Mutations in a nanobody designed against Paracoccus PqqD

The target was coenzyme PQQ synthesis protein D (PqqD) from Paracoccus.

Target sequence: MKKDGGYVWIDPDLMQQLIETRDPLYAVGFIVLASYVDDRGRVSCKKAIDGLVAAFSEIDEMQAKALLARFVEAGLATVDDQTIILPGCGTAFIPNQKHKAPGSSSRK

Starting nanobody, numbered sequentially along the chain: EVQLVESGGGLVQAGGSLRLSCAASGSIVSTDLIGWYRQAPGKQRVVVASIDDDDSTSYSNSVKGRFTISRDNAKNTVYLQMNSLKPEDTAVYYCWLVTDKFVEYWGQGTQVTVSS

Structure prediction before any mutation:
Amino acid sequence: MKKDGGYVWIDPDLMQQLIETRDPLYAVGFIVLASYVDDRGRVSCKKAIDGLVAAFSEIDEMQAKALLARFVEAGLATVDDQTIILPGCGTAFIPNQKHKAPGSSSRK
Amino acid sequence: EVQLVESGGGLVQAGGSLRLSCAASGSIVSTDLIGWYRQAPGKQRVVVASIDDDDSTSYSNSVKGRFTISRDNAKNTVYLQMNSLKPEDTAVYYCWLVTDKFVEYWGQGTQVTVSS
Repeated sequence: MKKDGGYVWIDPDLMQQLIETRDPLYAVGFIVLASYVDDRGRVSCKKAIDGLVAAFSEIDEMQAKALLARFVEAGLATVDDQTIILPGCGTAFIPNQKHKAPGSSSRK
Repeated sequence: EVQLVESGGGLVQAGGSLRLSCAASGSIVSTDLIGWYRQAPGKQRVVVASIDDDDSTSYSNSVKGRFTISRDNAKNTVYLQMNSLKPEDTAVYYCWLVTDKFVEYWGQGTQVTVSS
């Protein structure tokens, strides 16, 4: 809903870091989390946990919290109040460009 | 800020039992998740069991039915009752706490060795 006509971006160095773990749940879990962030890379802790549990039928809330803790420890996420921030990713609203197809990212 | 101290490890014969304790001190909030990880030689640290503030429990498939996590309501101590121990349960067991800001705290670990 809030990302109609947009895309999610992930820092290439972050993507390489995810791949180097050789842990598909870790890497795909981060991508799932990134799909919920707003244009500032933010998502509520509750939505992050619920989203991970919904995306992986074999993950319960404890495993979702443990996964999020791994992202925080690795510096891929930070927490402010009840909000998770993913500084290496976010959504970009595709501005209404007069000449070009979508590809521009929101700067804010 | 949070300190976790494990006890109860040791050497036990296959089929035997051990009870691990984790005493937590420092600034602990009611929403923290507390549990156990283990690390076998040459392996990654993996989750074993956890208990939430509402006493909801979770277990890895490899320990379900054999291990029981519990908490003392006087606070700050979590137990892992390990029954029907197998040689593959040999590992360093770590008490683990994750805060509502997803900050992890780890104990120093206690060795559990299950001999055949």

All structures and all effects on binding described here were computed rather than measured.

Round 1 tested Ser58Ala/Phe102Ala in the nanobody and gave a predicted loss against the starting design. Ser58, in CDR2, had hydrogen-bonded to the target's Asp60 and rested against Met62. Phe102, in CDR3, had nestled among the target's Cys45, Ile49, Lys65, Leu68, Ala69, Val72, Val79 and Ile84, a mostly hydrophobic patch formed largely by helices and a strand. The alanines removed both the hydroxyl and the ring, and the variant could not be placed reliably on the target. Their separate costs were unknown.

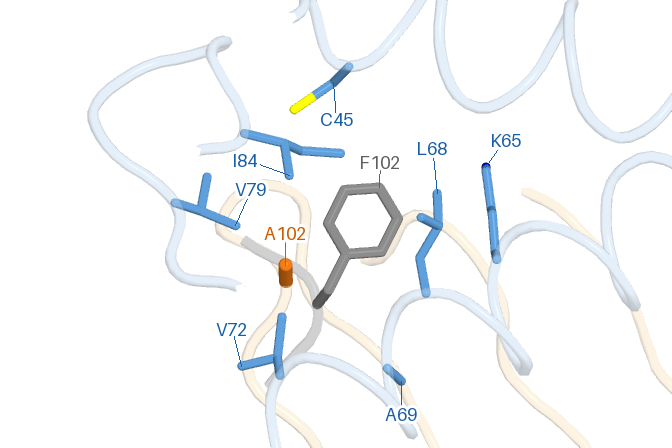
Phe102Ala, laid onto the earlier design's pose near the target's Cys45, Lys65, Leu68 and Val79, with the old side chain in gray, the new one in orange and target residues in blue. Here and below, any dashes link polar atoms that lie close in one sampled model; the text counts only contacts that most of the models share.

In round 2, Phe102Leu alone decreased predicted affinity. Leucine kept the position hydrophobic, yet no dependable binding pose emerged. The patch around the target's Leu68 and Val79 seemed to need more than greasiness, perhaps the broad, flat face of a ring.

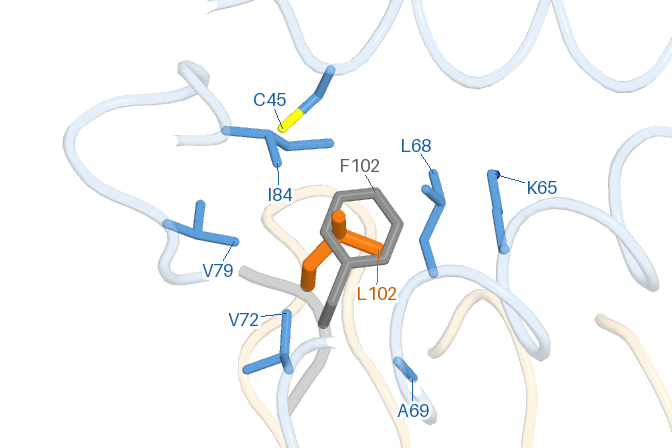
Phe102Leu with the target's Cys45, Lys65, Leu68, Val72 and Val79.

Round 3 introduced Asp52Phe in CDR2, and the modelled interaction got weaker. The nanobody's Asp52 had lain close to the target's Glu61, so replacing it removed a pairing of like charges. Even so, the arrangement of the complex became uncertain. A bulky ring may have suited this charged spot poorly, or the aspartate may have helped shape its own loop.

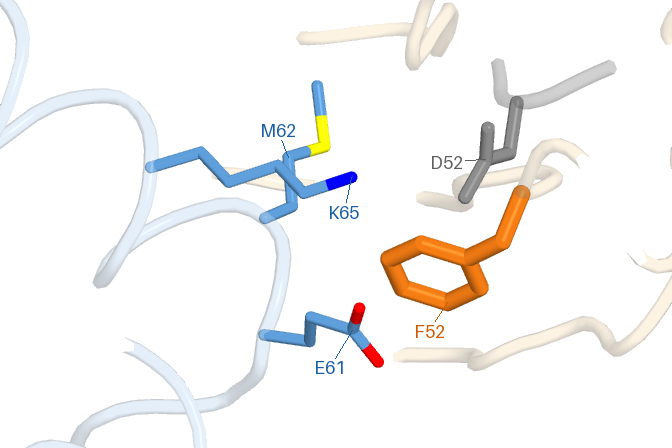
Asp52Phe with the target's Glu61, Met62 and Lys65.

Phe102Trp/Glu104Phe, in round 4, produced a predicted loss. Both positions lay in CDR3, where Phe102 had occupied the hydrophobic patch and Glu104 had leaned on the target's Ala69. With both side chains enlarged, the model found no convincing placement. Crowding was a plausible cause, but the pair did not show whether tryptophan alone would have been tolerated.

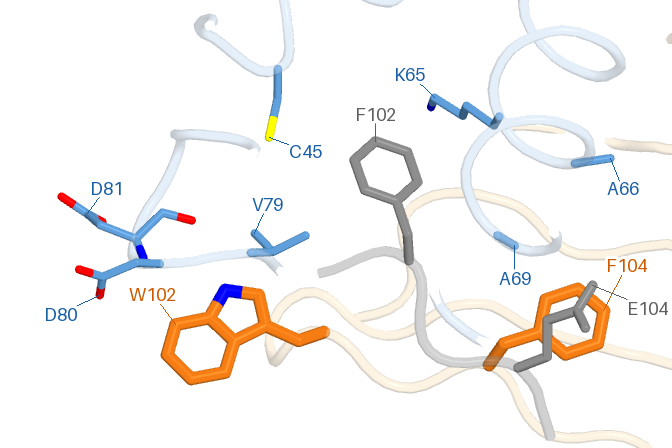
Phe102Trp/Glu104Phe, laid onto the earlier design's pose near the target's Cys45, Lys65, Ala69 and Val79.

Predicted affinity decreased with Lys101Phe in round 5. This CDR3 lysine had lain against Val79 on a target strand, and its replacement left the pose unresolved. Although phenylalanine can pair well with valine, the next target residues are Asp80 and Asp81, and a flexible, positive side chain probably suited that acidic stretch better.

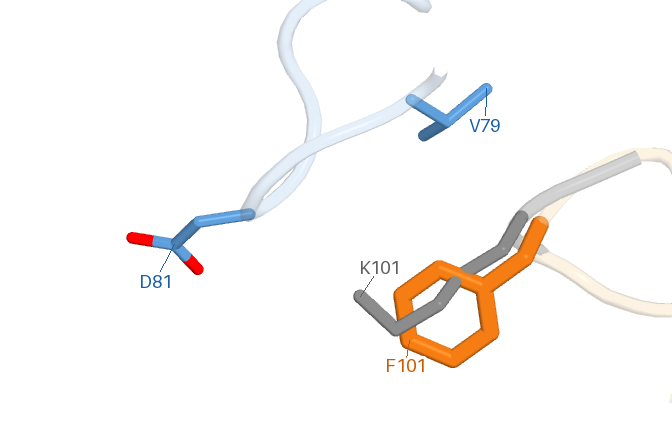
Lys101Phe with the target's Val79 and Asp81.

Round 6 tried Trp96Gly, which weakened the modelled interaction. Trp96, at the base of CDR3, had covered Ala66 on a target helix. A small residue such as alanine leaves room for a large partner to approach the helix closely. Glycine offered no such surface and may also have loosened the loop, and the variant had no well-defined pose.

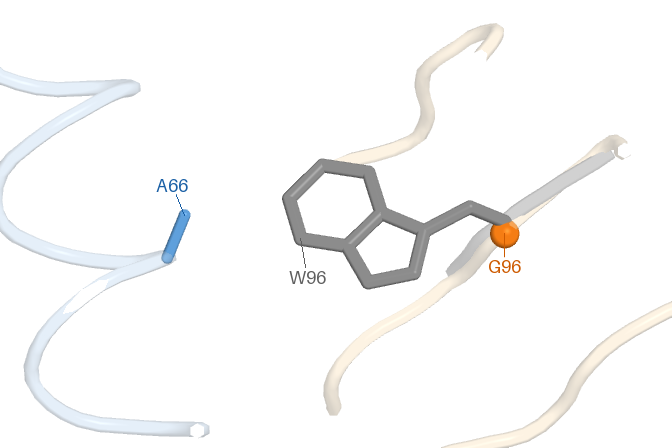
Trp96Gly, laid onto the earlier design's pose beside the target's Ala66.

In round 7, Lys101Met/Phe102Lys brought a predicted loss. The pair in effect moved a positive charge from beside the target's Val79 into the position facing the hydrophobic patch, while removing the ring. No trustworthy complex was obtained. Burying a lysine is generally costly, though either mutation could have contributed. The starting design remained the incumbent.

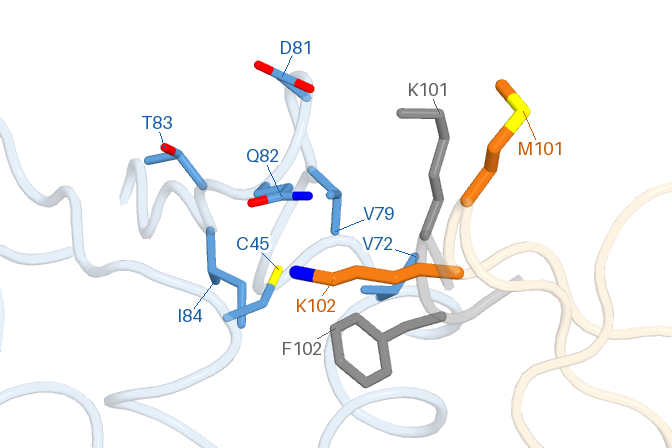
Lys101Met/Phe102Lys, laid onto the earlier design's pose near the target's Cys45, Val72, Val79 and Asp81.

Round 8 combined Asp32Glu in CDR1 with Val98Leu in CDR3, and predicted affinity increased. Asp32 had made no consistent contact, whereas the longer glutamate reached the target's Lys65, lay along it and formed a salt bridge. Val98 had only grazed Lys65 and Ala69, while leucine settled against Lys65. Lysine offers both a hydrocarbon stem and a charged tip, and the new residues suited that combination.

Elsewhere, the nanobody's Asp52 was no longer close to the target's Glu61, and Phe102 gave up its contacts with Ala69 and Ile84. The gain could not be assigned to either mutation alone, and both were carried forward in the new incumbent.

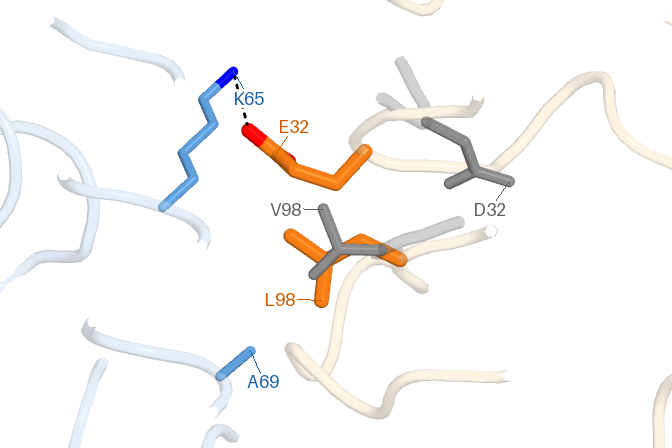
Asp32Glu/Val98Leu with the target's Lys65 and Ala69.

Lys101Arg, in round 9, left predicted affinity essentially unchanged. In the incumbent, the nanobody's Lys101 only brushed the target's Val72, Val79, Asp80 and Asp81. Arginine formed a salt bridge with Asp80, but this brought no clear benefit, possibly because an exposed ion pair must compete with water. Lysine was retained.

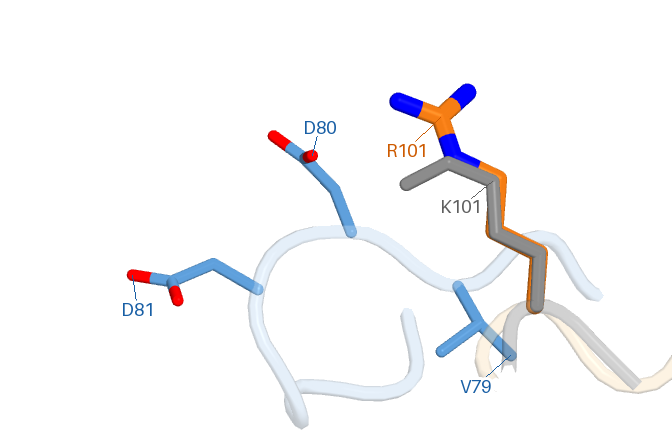
Lys101Arg with the target's Val79, Asp80 and Asp81.

Round 10 tested Phe102Asn and gave a large predicted loss. The nanobody's ring had been in contact with the target's Cys45, Lys65, Leu68, Val72 and Val79, and without it the pose could not be established. A short, polar amide was probably unable to cover this surface or to find hydrogen-bond partners there.

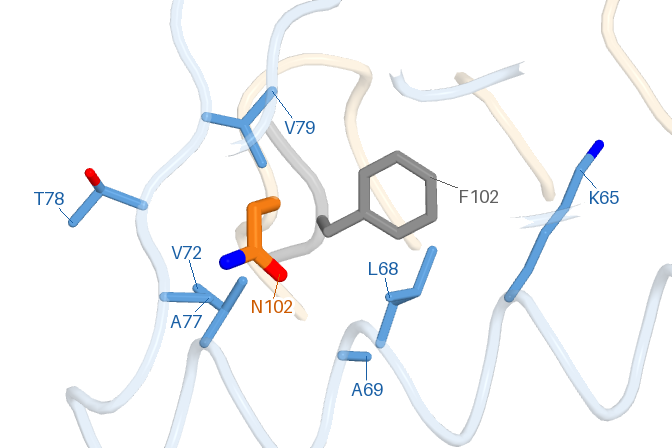
Phe102Asn, laid onto the earlier design's pose near the target's Lys65, Leu68, Val72 and Val79.

With Ser58Arg in round 11, the modelled interaction stayed about the same. The nanobody's Ser58 by then made only glancing contact with Asp60 in a target loop. Arginine formed no salt bridge with that aspartate and merely skimmed Met62. Neither residue was closely engaged, which fitted the neutral result, and serine stayed.

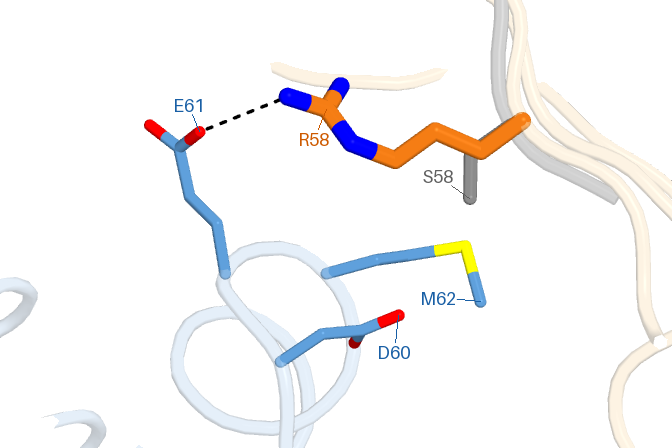
Ser58Arg with the target's Asp60, Glu61 and Met62.

In round 12, Phe102Tyr made the modelled interaction much stronger. Tyrosine kept the ring's contacts with the target's Lys65, Leu68 and Val79, although those with Cys45 and Val72 were no longer evident. Next to it, the nanobody's Lys101 gained a salt bridge with the target's Asp80.

Tyrosine preserved the shape of phenylalanine while adding a hydroxyl, which may have seated the loop more favorably. No hydrogen bond from that hydroxyl was identified, however, and a bridge to Asp80 had made little difference in round 9, so the contacts did not fully explain the size of the gain. Tyr102 joined Glu32 and Leu98 in the incumbent.

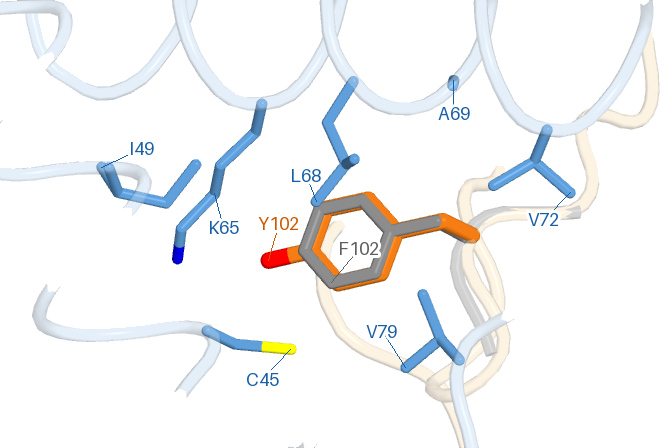
Phe102Tyr with the target's Cys45, Lys65, Leu68, Val72 and Val79.

Round 13 made the mutation Tyr102Arg, and predicted affinity decreased sharply. The tyrosine's contacts with the target's Lys65, Leu68 and Val79 gave way to an indeterminate pose. Arginine has a flat end group, but its positive charge was probably a poor match for hydrophobic residues bordered by a lysine.

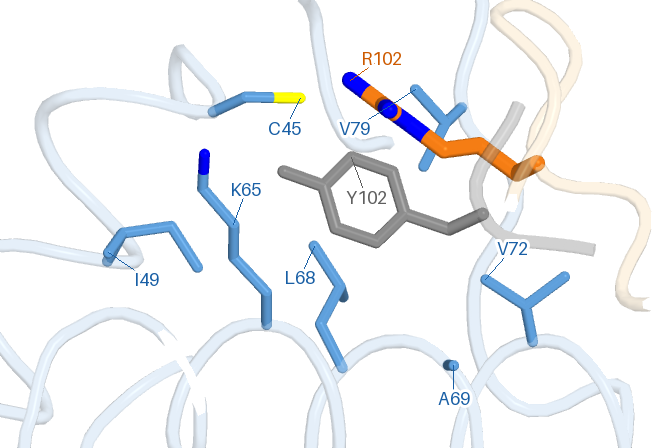
Tyr102Arg, laid onto the earlier design's pose near the target's Lys65, Leu68 and Val79.

Asp100Ser/Tyr102Leu, in round 14, caused a large predicted loss. Asp100 in CDR3 had been only in marginal contact with the target's Val79, while Tyr102 had sat firmly in the hydrophobic patch. The variant could not be positioned with any certainty. Leucine at 102 had already been unfavorable in round 2, making the missing ring the likelier cause, although the effect of Ser100 was not isolated.

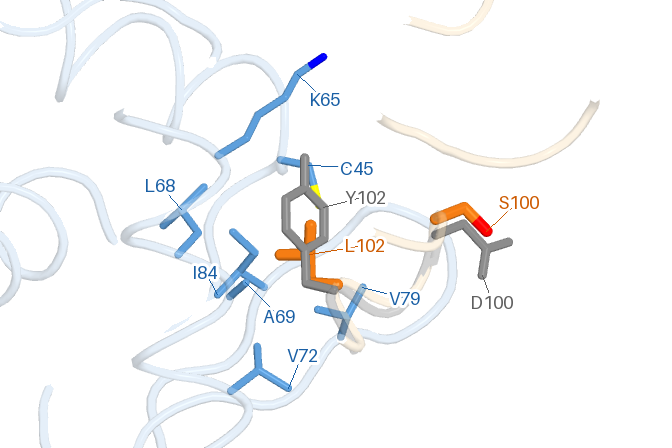
Asp100Ser/Tyr102Leu with the target's Lys65, Leu68, Val72 and Val79.

Round 15 placed Ser50Ile in CDR2, and the modelled interaction became much weaker. Isoleucine touched the target's Met62 as serine had, but the nanobody's framework residue Val47 lost its own contact with that methionine. The branched side chain may have crowded Met62 away from Val47. A hydrogen bond from the nanobody's Ser58 to Asp60 and a contact from Leu98 to Ala69 appeared without compensating.

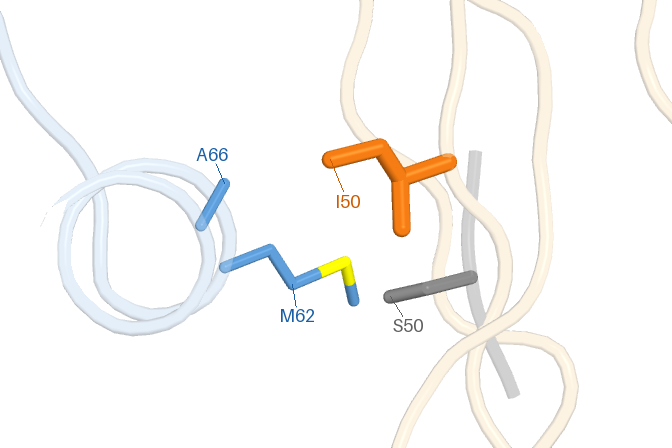
Ser50Ile with the target's Met62 and Ala66.

In round 16, Glu104Ser yielded a predicted gain. The CDR3 glutamate had pressed against the target's Ala69, whereas serine scarcely reached it. Less contact was therefore favored here, perhaps because a carboxylate pays to shed water beside a nonpolar residue that offers no countercharge. Ser104 was carried into the incumbent.

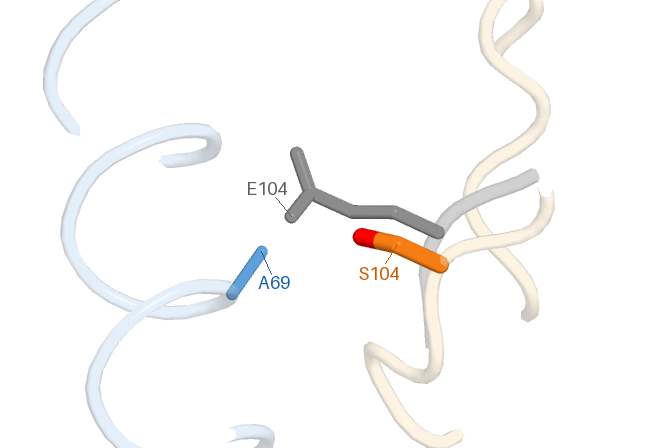
Glu104Ser with the target's Ala69.

Predicted affinity decreased steeply with Leu33Glu in round 17. Leu33 in CDR1 had lain against the target's Lys65. Glutamate replaced that packing with a salt bridge, and the nanobody's Leu98 picked up a contact with Ala69. Since the neighboring Glu32 already paired with Lys65, another acid probably added repulsion and a desolvation cost while taking away the lysine's hydrophobic cover.

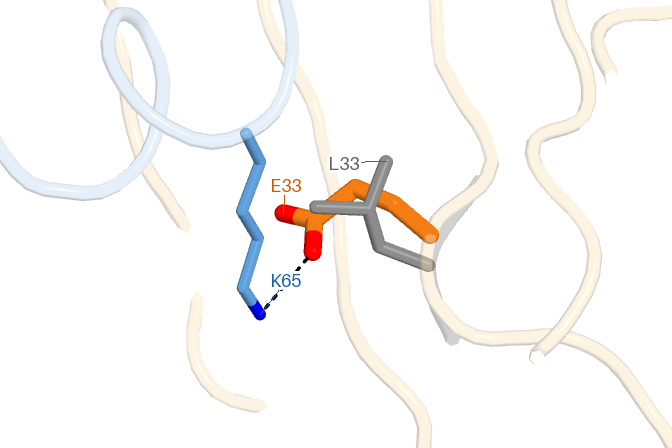
Leu33Glu with the target's Lys65.

Round 18 tested Ser58Thr and gave a predicted loss. The nanobody's Ser58 rested against the target's Met62 in this incumbent, and threonine did likewise. Across the interface, however, Tyr102 lost a contact with the target's Cys45 that was present in the incumbent. The added branch may have shifted the nanobody slightly, but the local contacts gave no clear explanation, and the mutation was dropped.

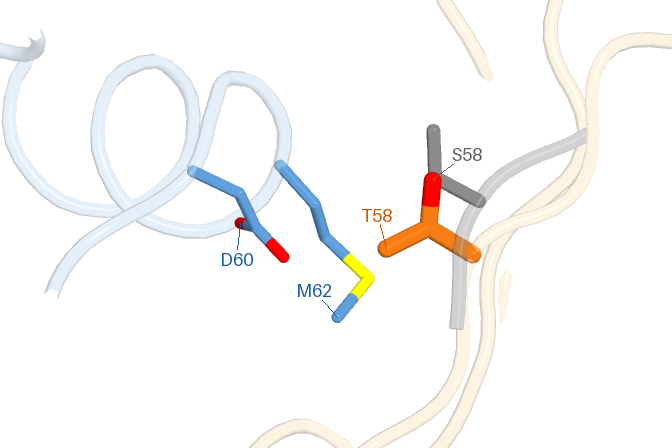
Ser58Thr with the target's Asp60 and Met62.

The best design overall was the incumbent from round 16, carrying Asp32Glu/Val98Leu/Phe102Tyr/Glu104Ser. Its predicted affinity was far higher than that of the starting design, and its interface was modelled with confidence.

Final nanobody: EVQLVESGGGLVQAGGSLRLSCAASGSIVSTELIGWYRQAPGKQRVVVASIDDDDSTSYSNSVKGRFTISRDNAKNTVYLQMNSLKPEDTAVYYCWLLTDKYVSYWGQGTQVTVSS

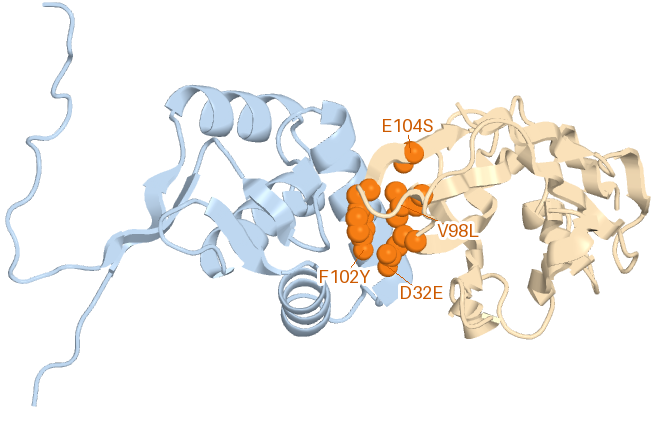
The whole final complex, with the target in pale blue, the nanobody in pale orange and the side chains that differ from the start as orange spheres.

Above all, the predictions favored a six-membered aromatic ring at nanobody position 102, facing the target's Cys45, Lys65, Leu68 and Val79, with tyrosine well ahead of phenylalanine. Leucine, asparagine and arginine were each unfavorable there, while alanine, lysine and tryptophan appeared only in unfavorable pairs. Around the target's Lys65, the preferred arrangement was an acid with enough reach, Glu32, together with hydrophobic cover from Leu33 and Leu98.

The predictions also favored keeping the large Trp96 over the target's Ala66, a positive residue at 101 near Asp80, and a small, uncharged residue at 104 beside Ala69. The target's Met62 was best accommodated by the nanobody's Val47, Ser50 and Ser58. Arginine was tolerated at 58, but the beta-branched isoleucine at 50 and threonine at 58 were disfavored, as were phenylalanine at 52 or 101 and an acid at 33. A new salt bridge or an extra contact was not enough for a predicted gain, particularly when it came at the expense of existing hydrophobic packing.